A protein surface crowded with arginines poses a problem of compensation: a partner that covers those charges takes away their water and must offer something in its place. The site considered here, on a carboxypeptidase regulatory-like domain-containing protein from Actinomycetota, mixed arginines and acidic residues on its strands with exposed nonpolar side chains on its loops. The binder was a nanobody of 117 residues.

Target sequence: MRGARRRRRPRITLERQPDGAPKTGLFTEPVRVTRLEPLATEVVEAGRHRVAFQVEVKDAEGRRCSDLAVDARITGPERAATVQGATDMFGRVRIRMTGPAGDYTLEVLEVAAKGLAFDREAGPTTAAVTVPDS

Starting nanobody: QVQLQESGGGLVEAGGSLRLSCLGSGLLSGLVETGWFRQAPGKEREFVASIEGADGKTNYADSVKGRFTISRDNAKNTVYLQMSSLKPEDTAVYYCAGIDERGRNVWGQGTQVTVSS

Predicted structure:
């Protein structure tokens, strides 16, 4: 009965347990991205900008999901990179890239947690920002 | 690493108000996000409210929207949780928490809030 692991994790509802509901009832609901937006861009030196995107993940009950792996592709004018990060206690992760002025895009490729599904259609999965020439 | 210290907990009657304070050993405005979680006996710790470091956006759990207000006073390096219309189910240990610039969790030690009926 004592599962210390139930704390701080998205609830996996078991009432669903196997009553076999053929079952089917929605016993565990998927996670989704609920916010995906650029953050304020910072000039770190002449011609170089730190661009950042914030990803927020919640479960179907609106709870913030911590410690979930988020795989994302961030693309800027010079390069693209695939970055993995984990959501923090507020259910958020920040993905950053430093580069020149130009167009930046973030795409969430996957949100992975053992036993949870990612519903990529239930929220945003891409965001973009244009860093102007100064 | 920023250290967080809560104060302002105590006993209050239902319908009453209480303000919690969270003082940082370093600039709270430099944290990615600062907020409050609470844990009632026998229950999981749950999110209450947060304020984002860069732009000051606030976030609230549905159970406290309209009753609680989070704010930050940068001059005093303090984040506040103003709690109003308190209910017995708000009884819990309240923790100040934050995310540093490296994405690491920072927790305070907690302050007890007890709402009597």

Residues are numbered sequentially along each chain, not by an antibody scheme. All structures and effects on binding were computed with a model, and none was measured. Each step altered the incumbent, the best design up to that point.

In the starting complex, the target's Met89 and Phe90 lay against a nonpolar nanobody surface formed by Phe37, Phe47 and Trp107 of the framework and Ala97 and Ile99 of CDR3. Nearby, the nanobody's Glu33 formed a salt bridge with target Arg92, and its Glu52 paired with target Arg35 and Arg92.

The first step combined G98D and N105Y in CDR3, and the predicted effect was strongly negative. Gly98 had only grazed the target's Met89 and Phe90, while Asn105 had rested against Met89. The model could not place the variant reliably. A carboxylate beside nonpolar groups or a bulky new ring could have been responsible.

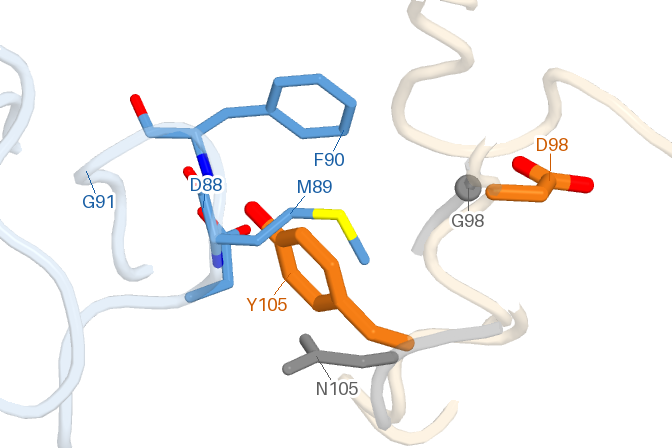
G98D and N105Y overlaid on the earlier pose near target Asp88, Met89 and Phe90, with old side chains gray, new ones orange and target residues blue. In every panel, a dashed line is a polar contact in that particular model; the description keeps to bonds found in a majority of the models.

G35A in CDR1, paired with G98S, was predicted to be deleterious. Both glycines had lain at the fringe of target Phe90, and the variant's binding geometry was uncertain. Even small side chains cost room and backbone freedom, although neither change was tested alone.

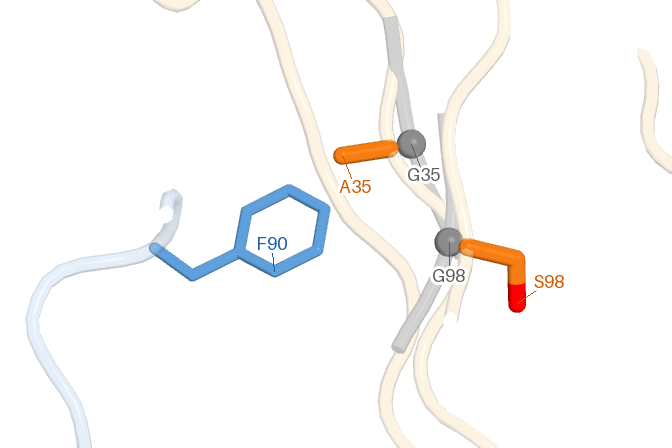
G35A and G98S overlaid on the earlier pose beside target Phe90.

With E52R in CDR2 and I99G in CDR3, the nanobody scored far below the incumbent, and no dependable complex emerged. The first change put a cation where Glu52 had bridged the target's Arg35 and Arg92. The second removed the side chain that had covered target Asp88, Met89 and Phe90. Either loss might have sufficed.

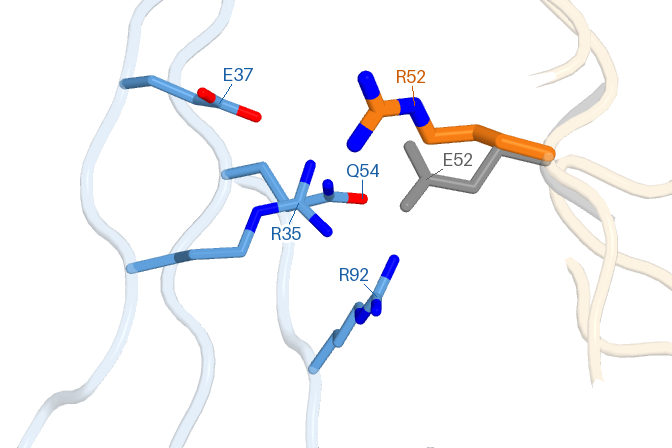
E52R overlaid on the earlier pose among target Arg35, Glu37, Gln54 and Arg92.

The single change V32E in CDR1 was predicted to be beneficial. Valine had simply leaned on target Arg94; glutamate kept that contact and formed salt bridges with Arg94 and Arg96. The pose shifted, letting the nanobody's Glu33 also reach Arg94 and its Asn105 hydrogen-bond to the backbone of target Met89. Charge complementarity was the likely source of the gain, and this variant became the incumbent.

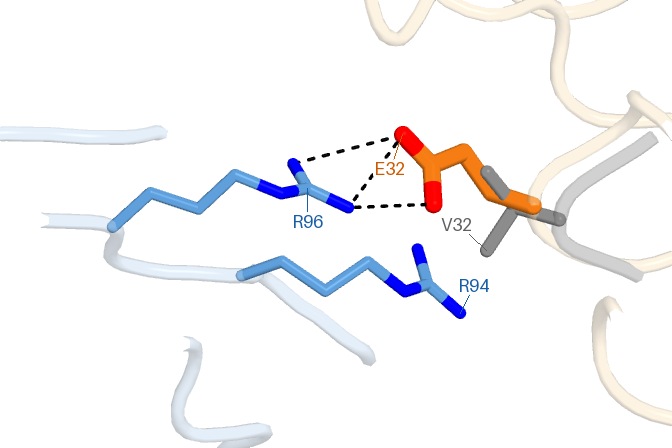
V32E beside target Arg94 and Arg96.

The next step introduced T34I, N59Q, G98L and N105Y, a set strongly disfavored by the calculation. Asn59 in CDR2 had hydrogen-bonded to target Arg92, and Asn105 to the Met89 backbone, whereas Thr34 and Gly98 had been marginal to the interface. Every replacement was larger, so crowding was plausible, but without a trustworthy structure no culprit could be identified.

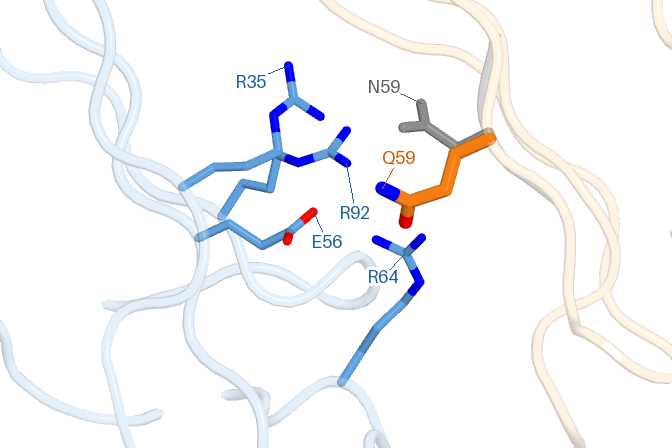
N59Q overlaid on the earlier pose near target Arg35, Glu56, Arg64 and Arg92.

E32K made the nanobody less likely to bind, by the model. Lysine still lay along target Arg94, but the salt bridges to Arg94 and Arg96 disappeared, the pose moved, and the nanobody's Asn105 lost its hydrogen bond. Since valine, glutamate and lysine all touched Arg94, the comparison suggested that charge distinguished them more than contact did.

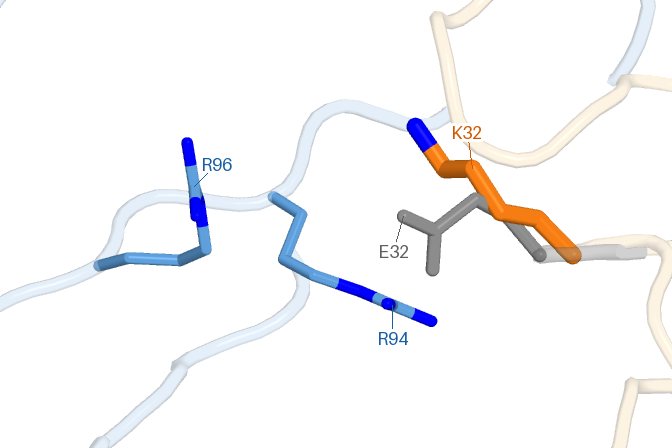
E32K beside target Arg94 and Arg96.

A variant carrying E32Q, E33R, N59L and I99T scored far below the incumbent and could not be positioned with confidence. It neutralized one acid and reversed another opposite the target's Arg92, Arg94 and Arg96. It also removed the amide that had bonded to Arg92 and put a hydroxyl into the nonpolar contact with Met89 and Phe90. These possible costs could not be separated.

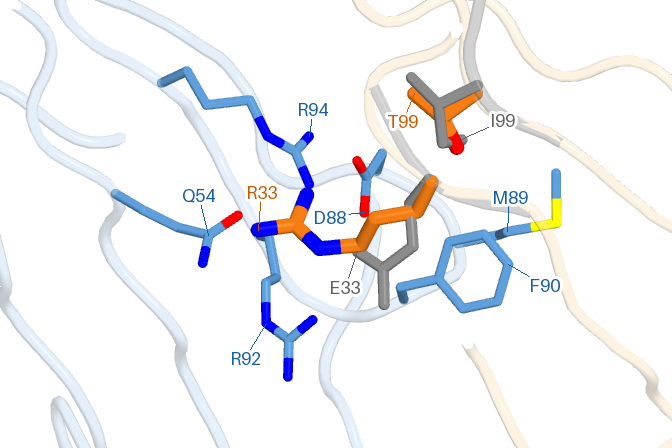
E33R and I99T overlaid on the earlier pose near target Met89, Phe90, Arg92 and Arg94.

For E33Y alone, the predicted effect was large and negative. Glu33 in CDR1 had lain against target Phe90 while pairing with Arg92 and Arg94, and with tyrosine the model found no convincing arrangement. An aromatic ring can stack with phenylalanine or arginine, but this one may have been too bulky, and it gave up the ion pairs as well.

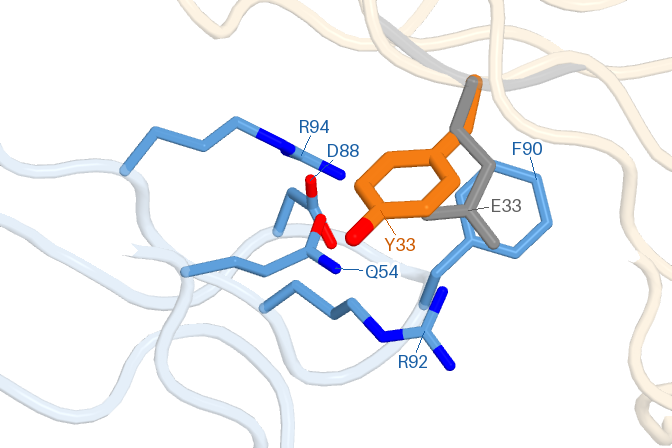
E33Y overlaid on the earlier pose near target Phe90, Arg92 and Arg94.

The CDR2 changes S50T and K57Y were together predicted to be highly deleterious. Ser50 had sat against target Phe90, and Lys57 against target Arg35 despite their like charges. Removing that repulsion might have been expected to help, yet the complex became ill defined. The old contacts did not reveal whether the added methyl group or the ring was at fault.

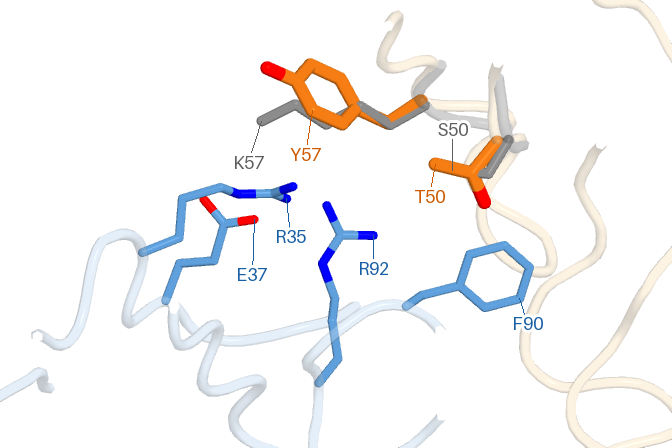
S50T and K57Y overlaid on the earlier pose near target Arg35, Glu37, Phe90 and Arg92.

Combining E32M, E33S, E52D and A97T left the nanobody much less likely to bind, by the model, and its placement unresolved. Both CDR1 acids were gone. Glu52, which had engaged the target's Arg35, Arg92 and Gln54, was shortened, and Ala97 became larger and more polar beside target Met89. Weaker pairing with the arginines was a reasonable, though unproven, explanation.

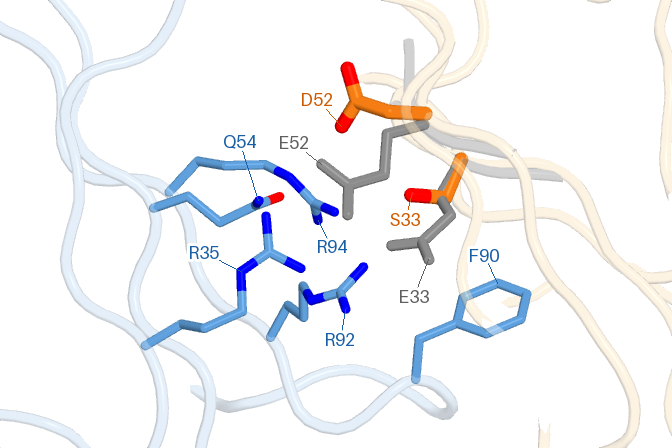
E33S and E52D overlaid on the earlier pose near target Arg35, Gln54, Phe90, Arg92 and Arg94.

N59H, made on its own, was strongly disfavored by the calculation. Asparagine had hydrogen-bonded to target Arg92; histidine bonded to and lay against both Arg92 and Arg64. The pose shifted, however, separating the nanobody's Lys57 from target Arg35 and breaking the Asn105 hydrogen bond. These contacts did not explain so large a decline, but they showed that a better-connected residue need not make a better predicted complex.

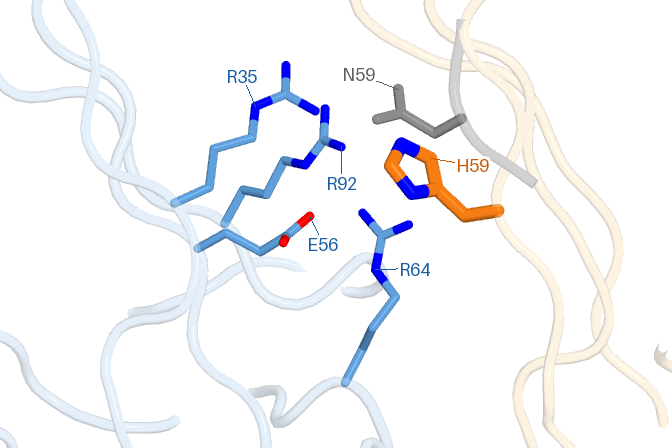
N59H among target Arg35, Glu56, Arg64 and Arg92.

The set E32D, K57Y, G98L and I99V scored far below the incumbent. The shorter Asp32 kept a salt bridge to target Arg94 but missed Arg96, and Tyr57 made only slight contact with target Arg35. Leu98 remained peripheral, while Val99 preserved the contacts of isoleucine. In the shifted pose, the nanobody's Glu33 exchanged Arg94 for Arg64, and Asn105 lost its hydrogen bond. Reduced reach at position 32 may have contributed, but it was not isolated.

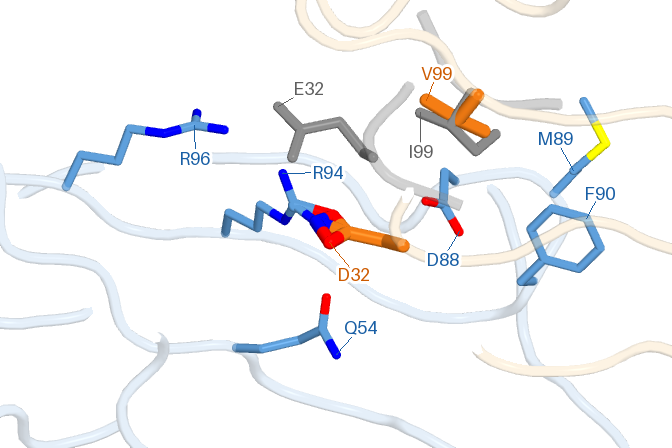
E32D and I99V near target Asp88, Met89, Phe90, Arg94 and Arg96.

E33F with G35K had a strongly negative predicted effect and yielded no reliable model of the complex. As with tyrosine, a ring replaced the acid that had paired with target Arg92 and Arg94. Lysine added a long cation beside target Phe90, where glycine had taken up almost no space. Both changes plausibly fitted poorly.

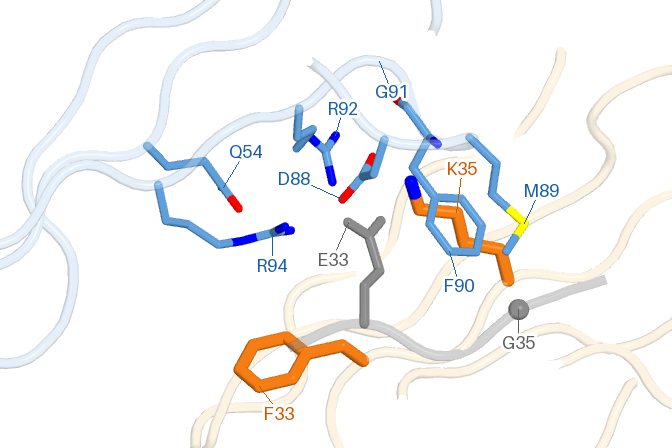
E33F and G35K overlaid on the earlier pose near target Met89, Phe90, Arg92 and Arg94.

T34I in CDR1 together with K57R in CDR2 was favored by the calculation. Ile34, like threonine, scarcely met target Phe90. Arg57 stayed against target Arg35 and added a salt bridge to target Glu37, probably through the longer reach of its guanidinium group. That was the visible gain, although an effect of Ile34 on the nanobody's own structure could not be excluded. The Asn105 hydrogen bond was lost, which suggested that it was dispensable. Both changes passed into the new incumbent.

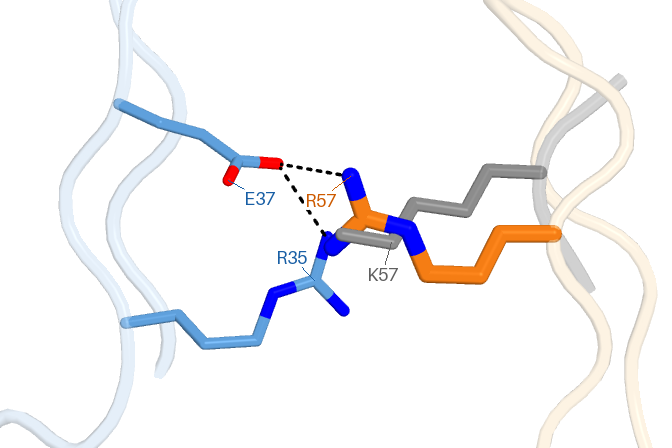
K57R beside target Arg35 and Glu37.

The combination of E32S, E33Q, S50D and G98A was predicted to be about neutral. Ser32 largely withdrew from target Arg94, and Gln33 replaced salt bridges with hydrogen bonds to target Gln54 and Arg92 while staying against Phe90. Asp50 also remained against Phe90 and formed new salt bridges with target Arg64 and Arg92. Ala98 stayed peripheral, and Asn59 lost its bond to Arg92. The new acid may have offset the loss of the CDR1 acids, implying that negative charge could be relocated. The incumbent was retained.

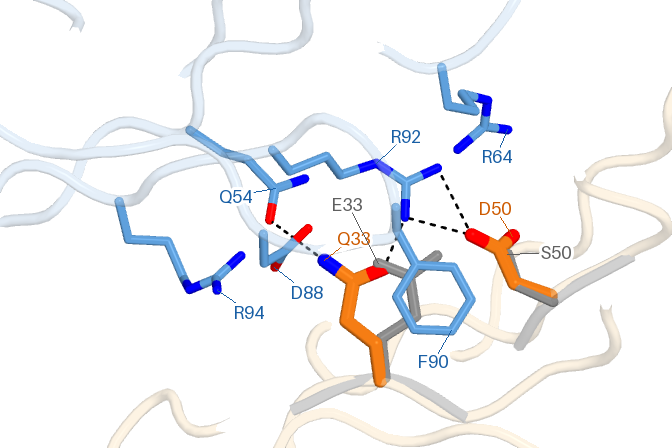
E33Q and S50D near target Gln54, Arg64, Phe90 and Arg92, with the old binder overlaid on the new pose.

A step comprising G30S, G53S, D55N and I99V scored above the incumbent. Positions 30 and 53 had no steady contact with the target before or after. In CDR2, Asp55 had likewise made none, but Asn55 hydrogen-bonded to target Glu37, as an amide can do more readily than a second carboxylate. Val99 still covered target Asp88, Met89 and Phe90. Meanwhile the nanobody's Glu32 lost its salt bridge to Arg94, and Glu52 approached the like-charged target Glu56. The new hydrogen bond was a plausible contributor, but the credit belonged to the set, and all four changes were kept.

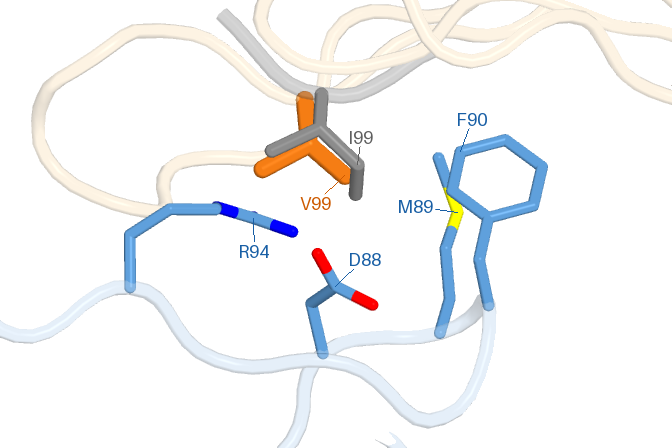
I99V near target Asp88, Met89, Phe90 and Arg94.

This variant was the best overall and scored far above the starting nanobody, with a confidently modelled interface. It carried G30S, V32E, T34I, G53S, D55N, K57R and I99V.

Final nanobody: QVQLQESGGGLVEAGGSLRLSCLGSGLLSSLEEIGWFRQAPGKEREFVASIESANGRTNYADSVKGRFTISRDNAKNTVYLQMSSLKPEDTAVYYCAGVDERGRNVWGQGTQVTVSS

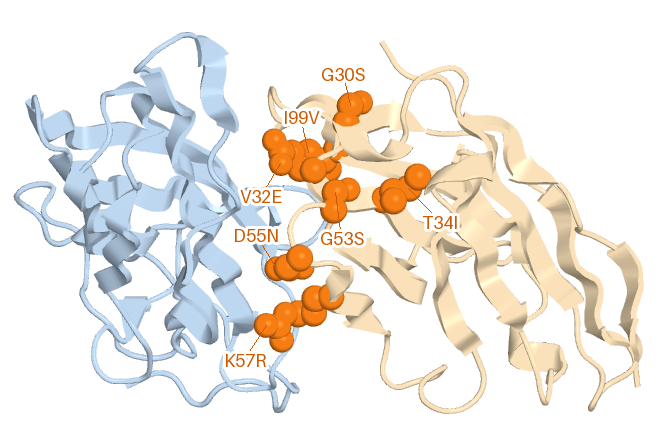
The whole final complex, with the target pale blue, the nanobody pale orange and the side chains that differ from the start shown as orange spheres.

The predictions favored a binder that covered the target's Met89 and Phe90 with nonpolar groups and met the surrounding arginines with acids. The nanobody's Phe37, Phe47, Ala97, Trp107 and an aliphatic residue at 99, isoleucine or valine, supplied the cover, though most of these were never varied. In the final model, Glu32 paired with target Arg96, Glu33 with Arg92, and Glu52 with Arg35 and Arg92. Glutamate at 32 was the only gain traced to a single change, while an aspartate at 50, accompanied by neutral residues at 32 and 33, offered a comparable arrangement. Near target Glu37, the favored designs carried Asn55 as a hydrogen-bond donor and Arg57, although the latter's salt bridge did not persist in the final model.

The calculations argued against lysine at nanobody position 32, an aromatic ring at 33 and histidine at 59. More tentatively, because they appeared only in combinations, they disfavored cations at 33 and 52, tyrosine at 57 or 105, any enlargement of Gly35, residues larger than alanine at 98, and glycine or threonine at 99.